Researcher: The target is a VOC family protein from a Dehalococcoidia bacterium, possibly just one domain of it. Its site is a largely hydrophobic stretch of strands, bordered by loops and helices.

The target sequence is: MIHYENIHHIAFVAADLQRGMEEVGEVYGVDWTTPRHLELPVRDARGDRSLKLSVVYSQQGPLFLEVLQAVPESVWALTPGSHLHHIGVHVDDVEAEISRLEGLGQAIEAAGIGPGGRLNSWAYLQSSQALRVEIMDISGREATAQWARGEIA

The starting minibinder is: SDAERRFRRLLARLRRAIEEFEETGDPRYIDEILELIIQLFVIYRDNKEVGDLSEIRELLIRFLRFLLERR

Here is the predicted structure of the unmutated complex.
């Protein structure tokens, strides 16, 4: 179940992260975290693979902005005509929410592989074609907040 | 205030854009919806007197449920 208090961010994908930060930050008047460089285990249409992602969050909320460096041949590839990529929401149980939404006809576009090889970390769901919704495990919320404040790398 | 008037105008636009998306299914409304949501949160961040976020949040939940739970 999606609850409004769990809505966390709207994300942009940029061809060049630094320029994306400058353009989005100027339009909306936000300051950014230092870039975080992640290596993520991902399941998508190409199978299970490791992808490198560079990302920032705005320091200002309550709705955060996220900018990601584009990654070709992935869910983070550039899409012509729009730099808006997804809206992110925390949920109590990612696997349960995936199962519920699949029962309603939704499909996973990509998901993070977590402990035990389970899809329990995050997932992108694409309702028809146009907007990704990211569901994220609520247990990671504090770590994300610590990173945004510059308390961890 | 000017911030309150802009907030109400954008909120009315957001509601209308969501309603039009629900009626037509036209994905071009999605970018407009997301951009309006961002603008509304930015106005709120800088001008707390416009109220609380409850109506934005209700419209967001309506939009996300329509996207994810339709069909």

How do they meet?

Modeller: All structures and binding effects here are predictions; none are measured. The binder's second helix lays L34, I37, I38 and F41 against a patch that includes target I10, F12 and L63. Its third helix runs past target Y4, I7 and V133 toward R100. Each mutant is compared with the parent sequence, the best design so far, and its mutations carry forward only if it ranks higher.

Researcher: With binder mutations L68Q and R71L, is the design predicted to become less sticky?

Modeller: Yes, far less. Binder L68, late in the third helix, rests on target V133 and makes a backbone hydrogen bond to Q106, while R71 in the tail only grazes target L104. The mutant has no reliable pose, so its contacts can't be read. Polar glutamine in a greasy spot is a plausible cause, though the mutations aren't separated.

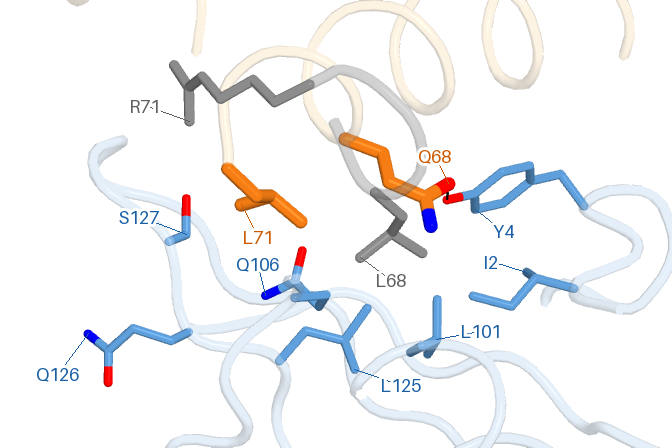
L68Q and R71L near target Y4, L101, Q106 and L125, with old side chains gray, new ones orange and target residues blue. Dashes in these pictures mark polar contacts in a single prediction; some don't hold up in repeat predictions, and the text doesn't count them.

Researcher: Is the I61H, L68I mutant expected to keep, gain or lose binding?

Modeller: Likely to lose a great deal. In the third helix, H61 keeps target Y4 but gives up H3. I68 retains the V133 and Q106 contacts and adds target I2 and L125, yet binder E69 loses target R100 and L104, and binder I37 leaves target I10. Isoleucine branches close to the backbone and may shift the helix, but either mutation could be responsible.

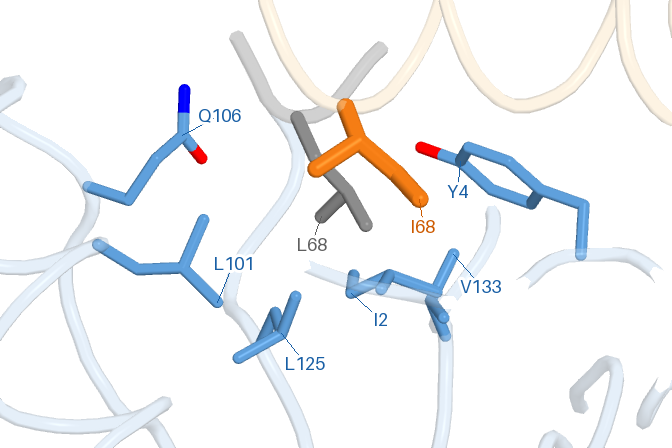
L68I among target I2, Y4, L125 and V133.

Researcher: Compare L60A with the parent sequence: which is modelled to bind more tightly?

Modeller: The mutant, which becomes the parent sequence. Binder L60, midway along the third helix, leans on target I7, whereas alanine scarcely reaches it. Binder E35 gains a hydrogen bond to target Y28. Perhaps removing bulk lets both helices settle better.

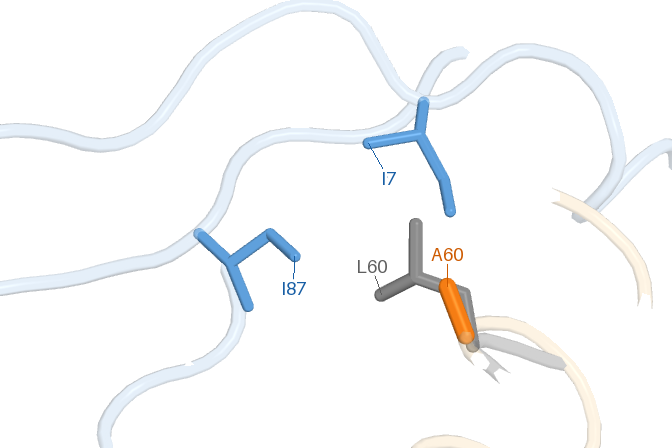
L60A beside target I7 and I87.

Researcher: Would I38V with I61V be a stronger or weaker candidate?

Modeller: Much weaker, by prediction. V38 in the second helix still meets target I10, Y28 and L65. V61 keeps target Y4 but loses E5, and binder E35's bond to Y28 goes. Each valine is a carbon shorter than isoleucine, so looser packing is a reasonable guess, without telling us which position matters more.

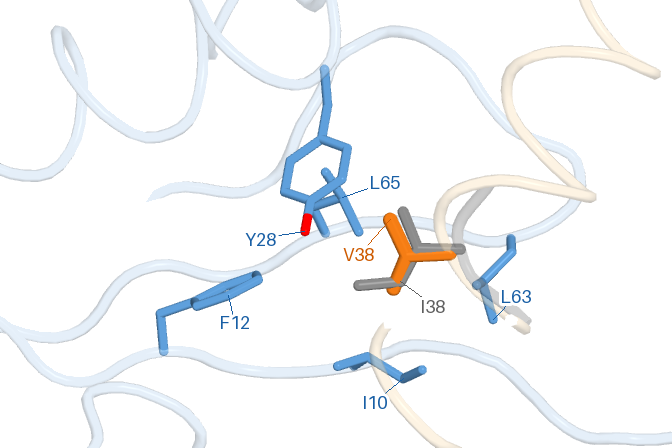
I38V facing target I10, F12, Y28 and L65.

Researcher: Does the L34Y, R71Y mutant lose or gain predicted affinity?

Modeller: Neither. Y34 keeps leucine's contacts with target L84, I87 and L131 and adds a hydrogen bond to the R132 backbone. Y71 only brushes target Q126, as arginine did S128. Binder F63 and L67 lose their hold on target L131 and S127, which may offset the new bond.

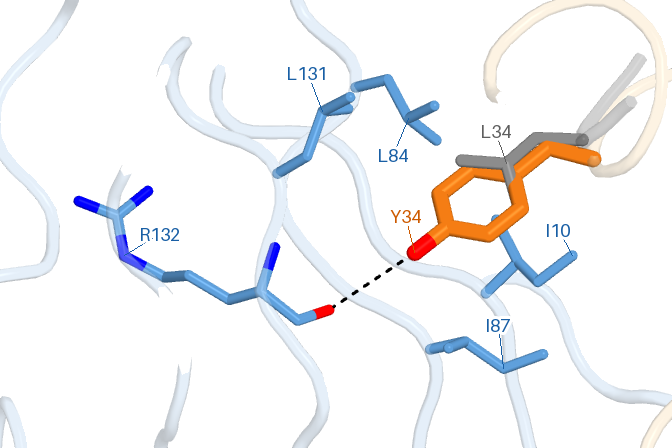
L34Y near target L84, I87, L131 and R132.

Researcher: How should R57Y rank against the parent sequence?

Modeller: Level in predicted binding. Binder R57, early in the third helix, hardly reaches target E5. Tyrosine settles against target I7, a suitable hydrophobic partner, but with no evident benefit.

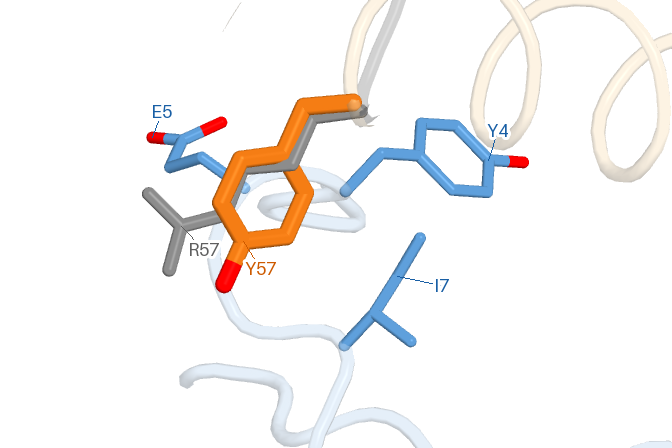
R57Y beside target Y4, E5 and I7.

Researcher: Do E69M and R71I make the modelled binder less sticky?

Modeller: Yes. Binder E69 forms a salt bridge with target R100 and lies against L104, while uncharged methionine finds no lasting partner. I71 gains target Q106, but binder E35's bond to target Y28 disappears. The lost charge pair is the likeliest cause, although it isn't tested alone.

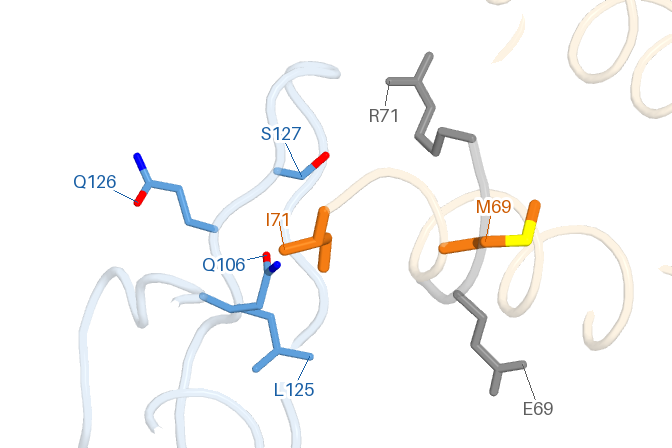
R71I and E69M with target Q106, L125, Q126 and S127, the old binder laid onto the new pose.

Researcher: Is I30M with L64I expected to keep, gain or lose binding?

Modeller: Likely to gain, and both mutations carry forward. M30, early in the second helix, adds target A130 to its L131 contact. I64, in the third, keeps target I87, V89 and V133 and trades I7 for Y4. Binder E35's bond to Y28 and L67's contact with target S127 are lost, so better hydrophobic fit may outweigh them.

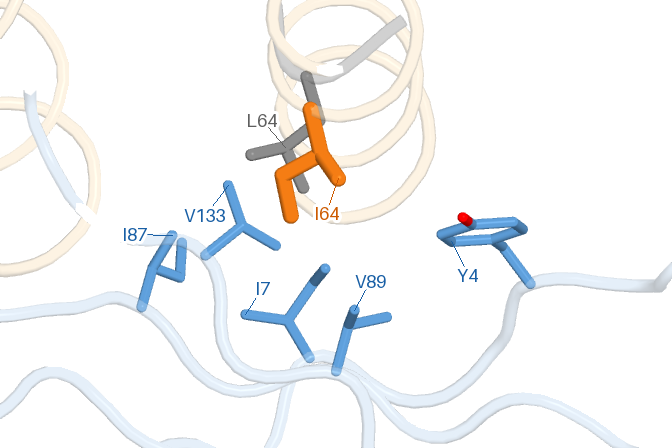
L64I among target Y4, I7, I87, V89 and V133.

Researcher: Which should bind more tightly in the prediction, the parent sequence or a mutant with M30I and L67S?

Modeller: The mutant, now the parent sequence. Restored I30 touches target A130 and L131 just as methionine does. Binder L67 lies on target V133, whereas serine hydrogen-bonds to Q126 and touches L131. Binder E35 also gains target L84, and L68 gains Q126. A small polar residue may suit this rim. With position 30 back where it began, the net gain over these two steps points to L64I and L67S.

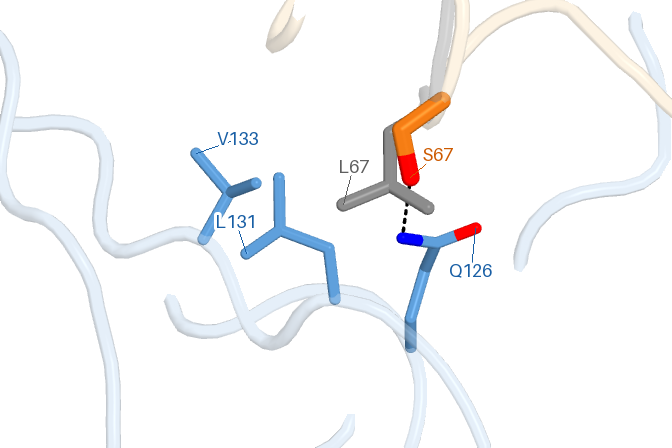
L67S near target Q126, L131 and V133.

Researcher: On this parent sequence, would R57Y be a stronger or weaker candidate?

Modeller: Neither; the predictions look equivalent. Tyrosine covers target Y4 and I7, where arginine only skims I7, and binder V42 and R45 engage target Y28. In exchange, binder Y44 leaves target P62, I61 leaves I7, and S67 loses its bond to Q126. The changes seem to cancel.

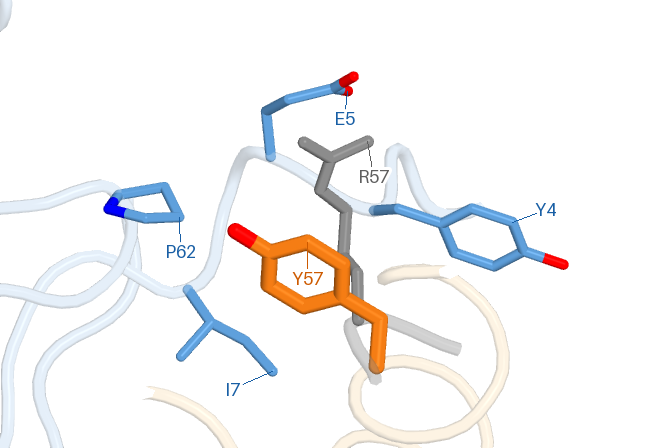
R57Y with target Y4, E5, I7 and P62.

Researcher: Does F66W lose or gain computed affinity?

Modeller: Neither. Although position 66 is in the third helix, neither ring makes lasting contact with the target, so the extra surface has nothing there to cover.

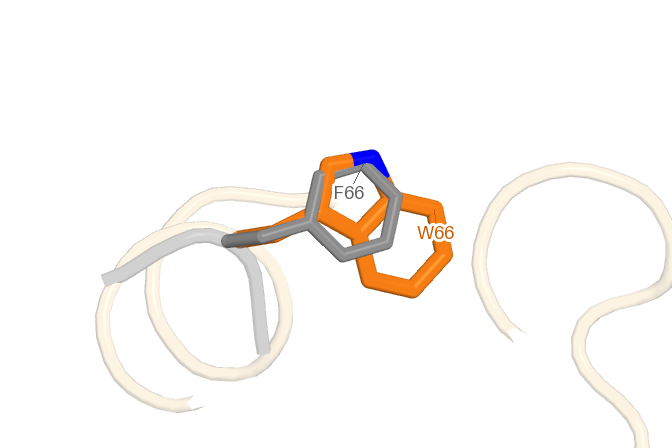
F66W, with no target residue close enough to be drawn.

Researcher: Where does R57Y with E58R rank for predicted binding?

Modeller: Level with the parent sequence. Y57 again covers target Y4 and I7, while nearby contacts reshuffle: binder A60 loses I7, and I64 swaps Y4 for I7. Position 58 has no stable target partner with either charge, which may be why the reversal is tolerated.

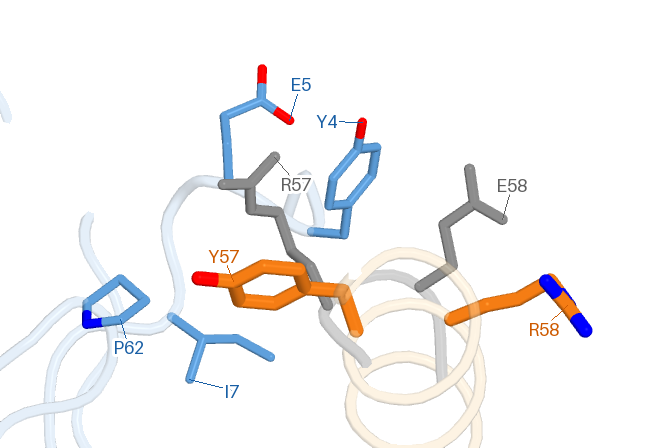
R57Y and E58R near target Y4, E5, I7 and P62.

Researcher: With F21L and I61H, is the binder expected to be less sticky?

Modeller: No, about equally sticky. Position 21, in the first helix, stays off the target. H61 keeps target Y4, trades I7 for I2 and hydrogen-bonds to the I2 backbone, while binder I64 gains I7 but loses V89. Histidine's tolerance here casts suspicion on L68I in the earlier pairing, though the parent sequence has changed since.

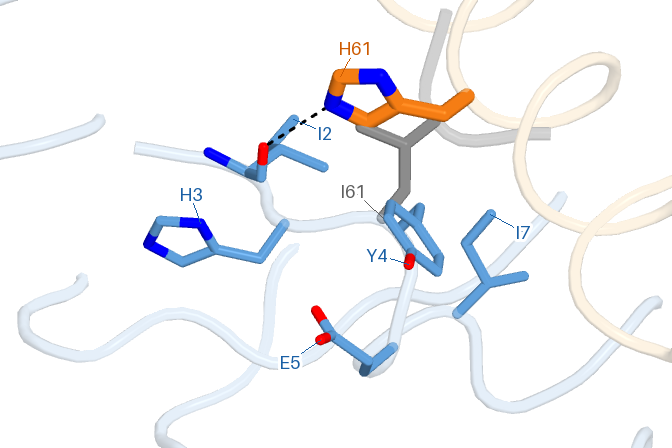
I61H beside target I2, H3, Y4 and I7.

Researcher: Should R70N with R71N keep, gain or lose binding?

Modeller: It is predicted to keep it. In the binder's tail, N70 gives up arginine's glancing touch on target Q106, and N71 gains a hydrogen bond to target Q126. An exposed bond from a flexible end competes with water and probably adds little.

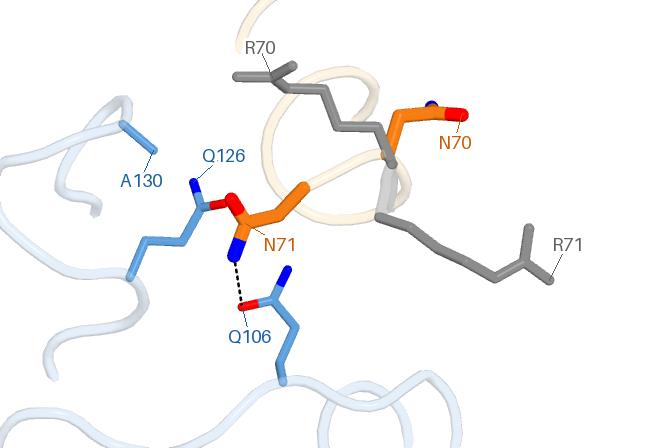
R70N and R71N near target Q106, Q126 and A130.

Researcher: Compare the Q39R, R70N mutant with the parent sequence: which is computed to bind more tightly?

Modeller: They look equivalent. Binder Q39, in the second helix, has no regular partner, whereas arginine lies against target Y28 and bonds to the V27 backbone. N70 only grazes target Q129. Binder S67 and L68 both lose target Q126, so a gain at one edge may be paid for at another.

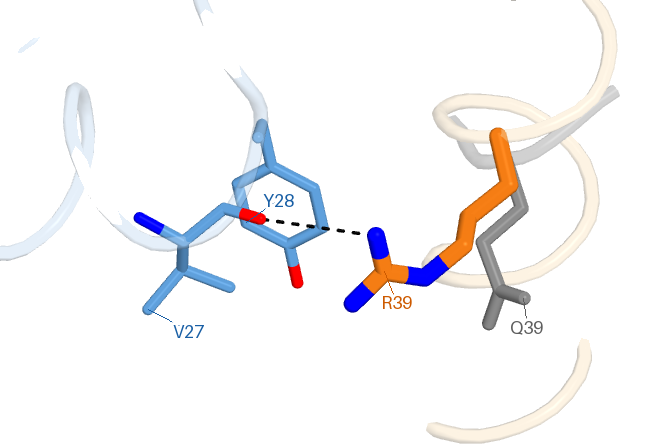
Q39R beside target V27 and Y28.

Researcher: Would L34W be a stronger or weaker candidate?

Modeller: Weaker, the prediction suggests. Tryptophan keeps leucine's contacts with target I10, L84, I87 and L131 and adds H86. Binder R45 gains a bond to the target Y28 backbone, but D31 and E35 leave target L84, and I37 leaves I10. The double ring may prop its neighbours off the surface, exceeding a space that earlier accepts tyrosine.

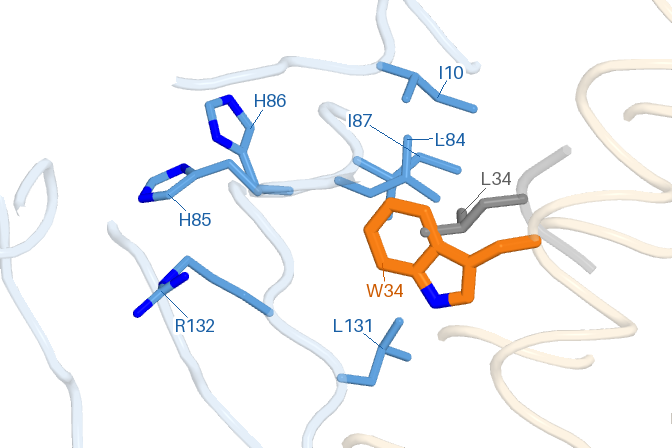
L34W among target I10, L84, H86, I87 and L131.

Researcher: Does S54E lose or gain predicted affinity?

Modeller: Neither gain nor loss. This position, near the start of the third helix, holds no target residue before or after. Binder S67 and L68 lose target Q126; the contacts don't explain that distant change, but it suggests those links are dispensable.

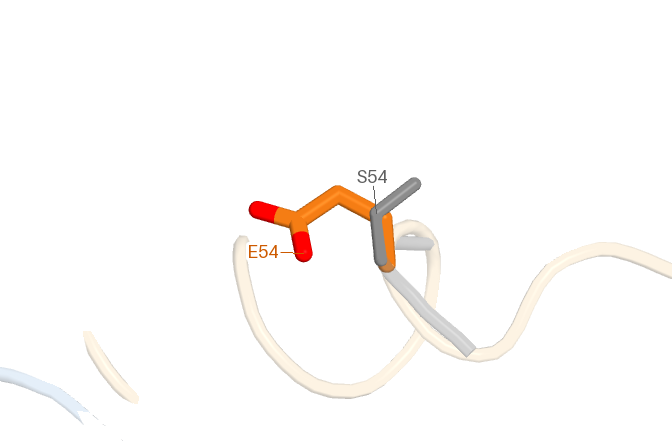
S54E, with no target residue near enough to be drawn.

Researcher: How should R71N alone rank?

Modeller: Level with the parent sequence in modelled binding. Binder R71 has no settled contact, and asparagine bonds to the target L104 backbone. Its partner alongside R70N is Q126 instead, which fits a mobile tail.

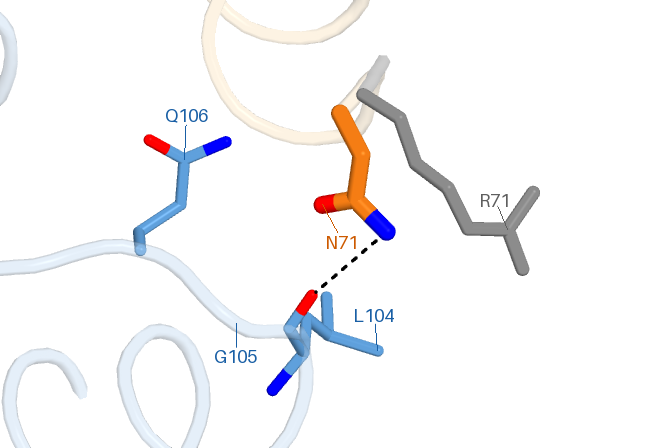
R71N near target L104, G105 and Q106.

Researcher: Do R57Y and I61H together make the binder less sticky in the prediction?

Modeller: No, equally sticky. Y57 covers target Y4 and I7, and H61 leaves I7 to touch I2 and bond to its backbone, keeping Y4. Binder V42 gains target Y28 and I64 swaps Y4 for I7, while Y44 loses P62 and A60 loses I7. The contacts seem redistributed rather than improved.

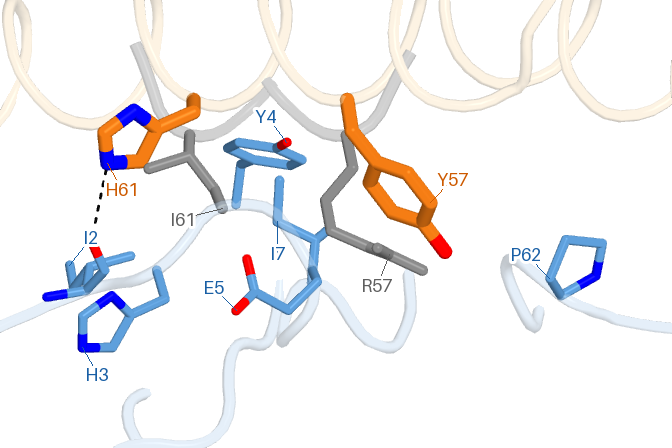
R57Y and I61H with target I2, Y4, I7 and P62.

Researcher: Which design is best overall?

Modeller: The one carrying L60A, L64I and L67S, which ranks far above the start and has a confidently predicted interface.

Its sequence is: SDAERRFRRLLARLRRAIEEFEETGDPRYIDEILELIIQLFVIYRDNKEVGDLSEIRELAIRFIRFSLERR

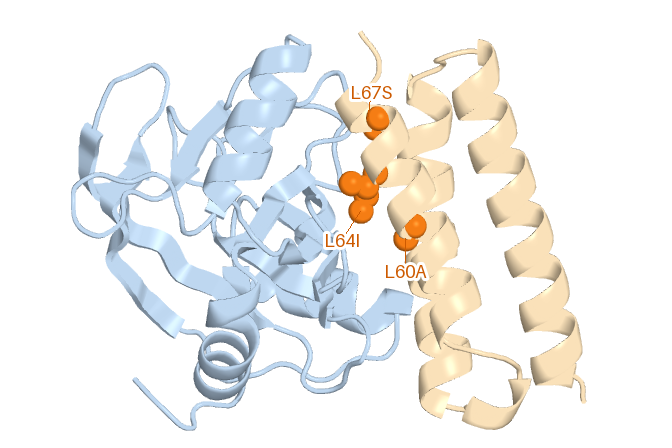
The final complex, with the target pale blue, the binder pale orange and side chains that differ from the start as orange spheres.

Researcher: What does this target want from a binder?

Modeller: The predictions favor closely fitting hydrophobic side chains on two helices. In the second, binder L34 sits on target I10, L84, I87 and L131, I38 on I10, F12, Y28 and L65, and F41 on P62 and L63. In the third, they favor small A60 beside target I7, I61 against Y4, I64 over I87, V89 and V133, and L68 among L101, L125 and V133. At the rim, they favor small, polar S67 and acidic E69 opposite target R100. Most of these preferences come from paired mutations or modelled contacts; L60A is the one gain isolated.

They disfavor tryptophan at binder position 34, shortening 38 and 61 together, and the mutants that replace L68 or E69. Extra contacts from binder positions 39, 57 or the tail bring no predicted gain, so fit in the hydrophobic centre appears to matter more than additions around its edge.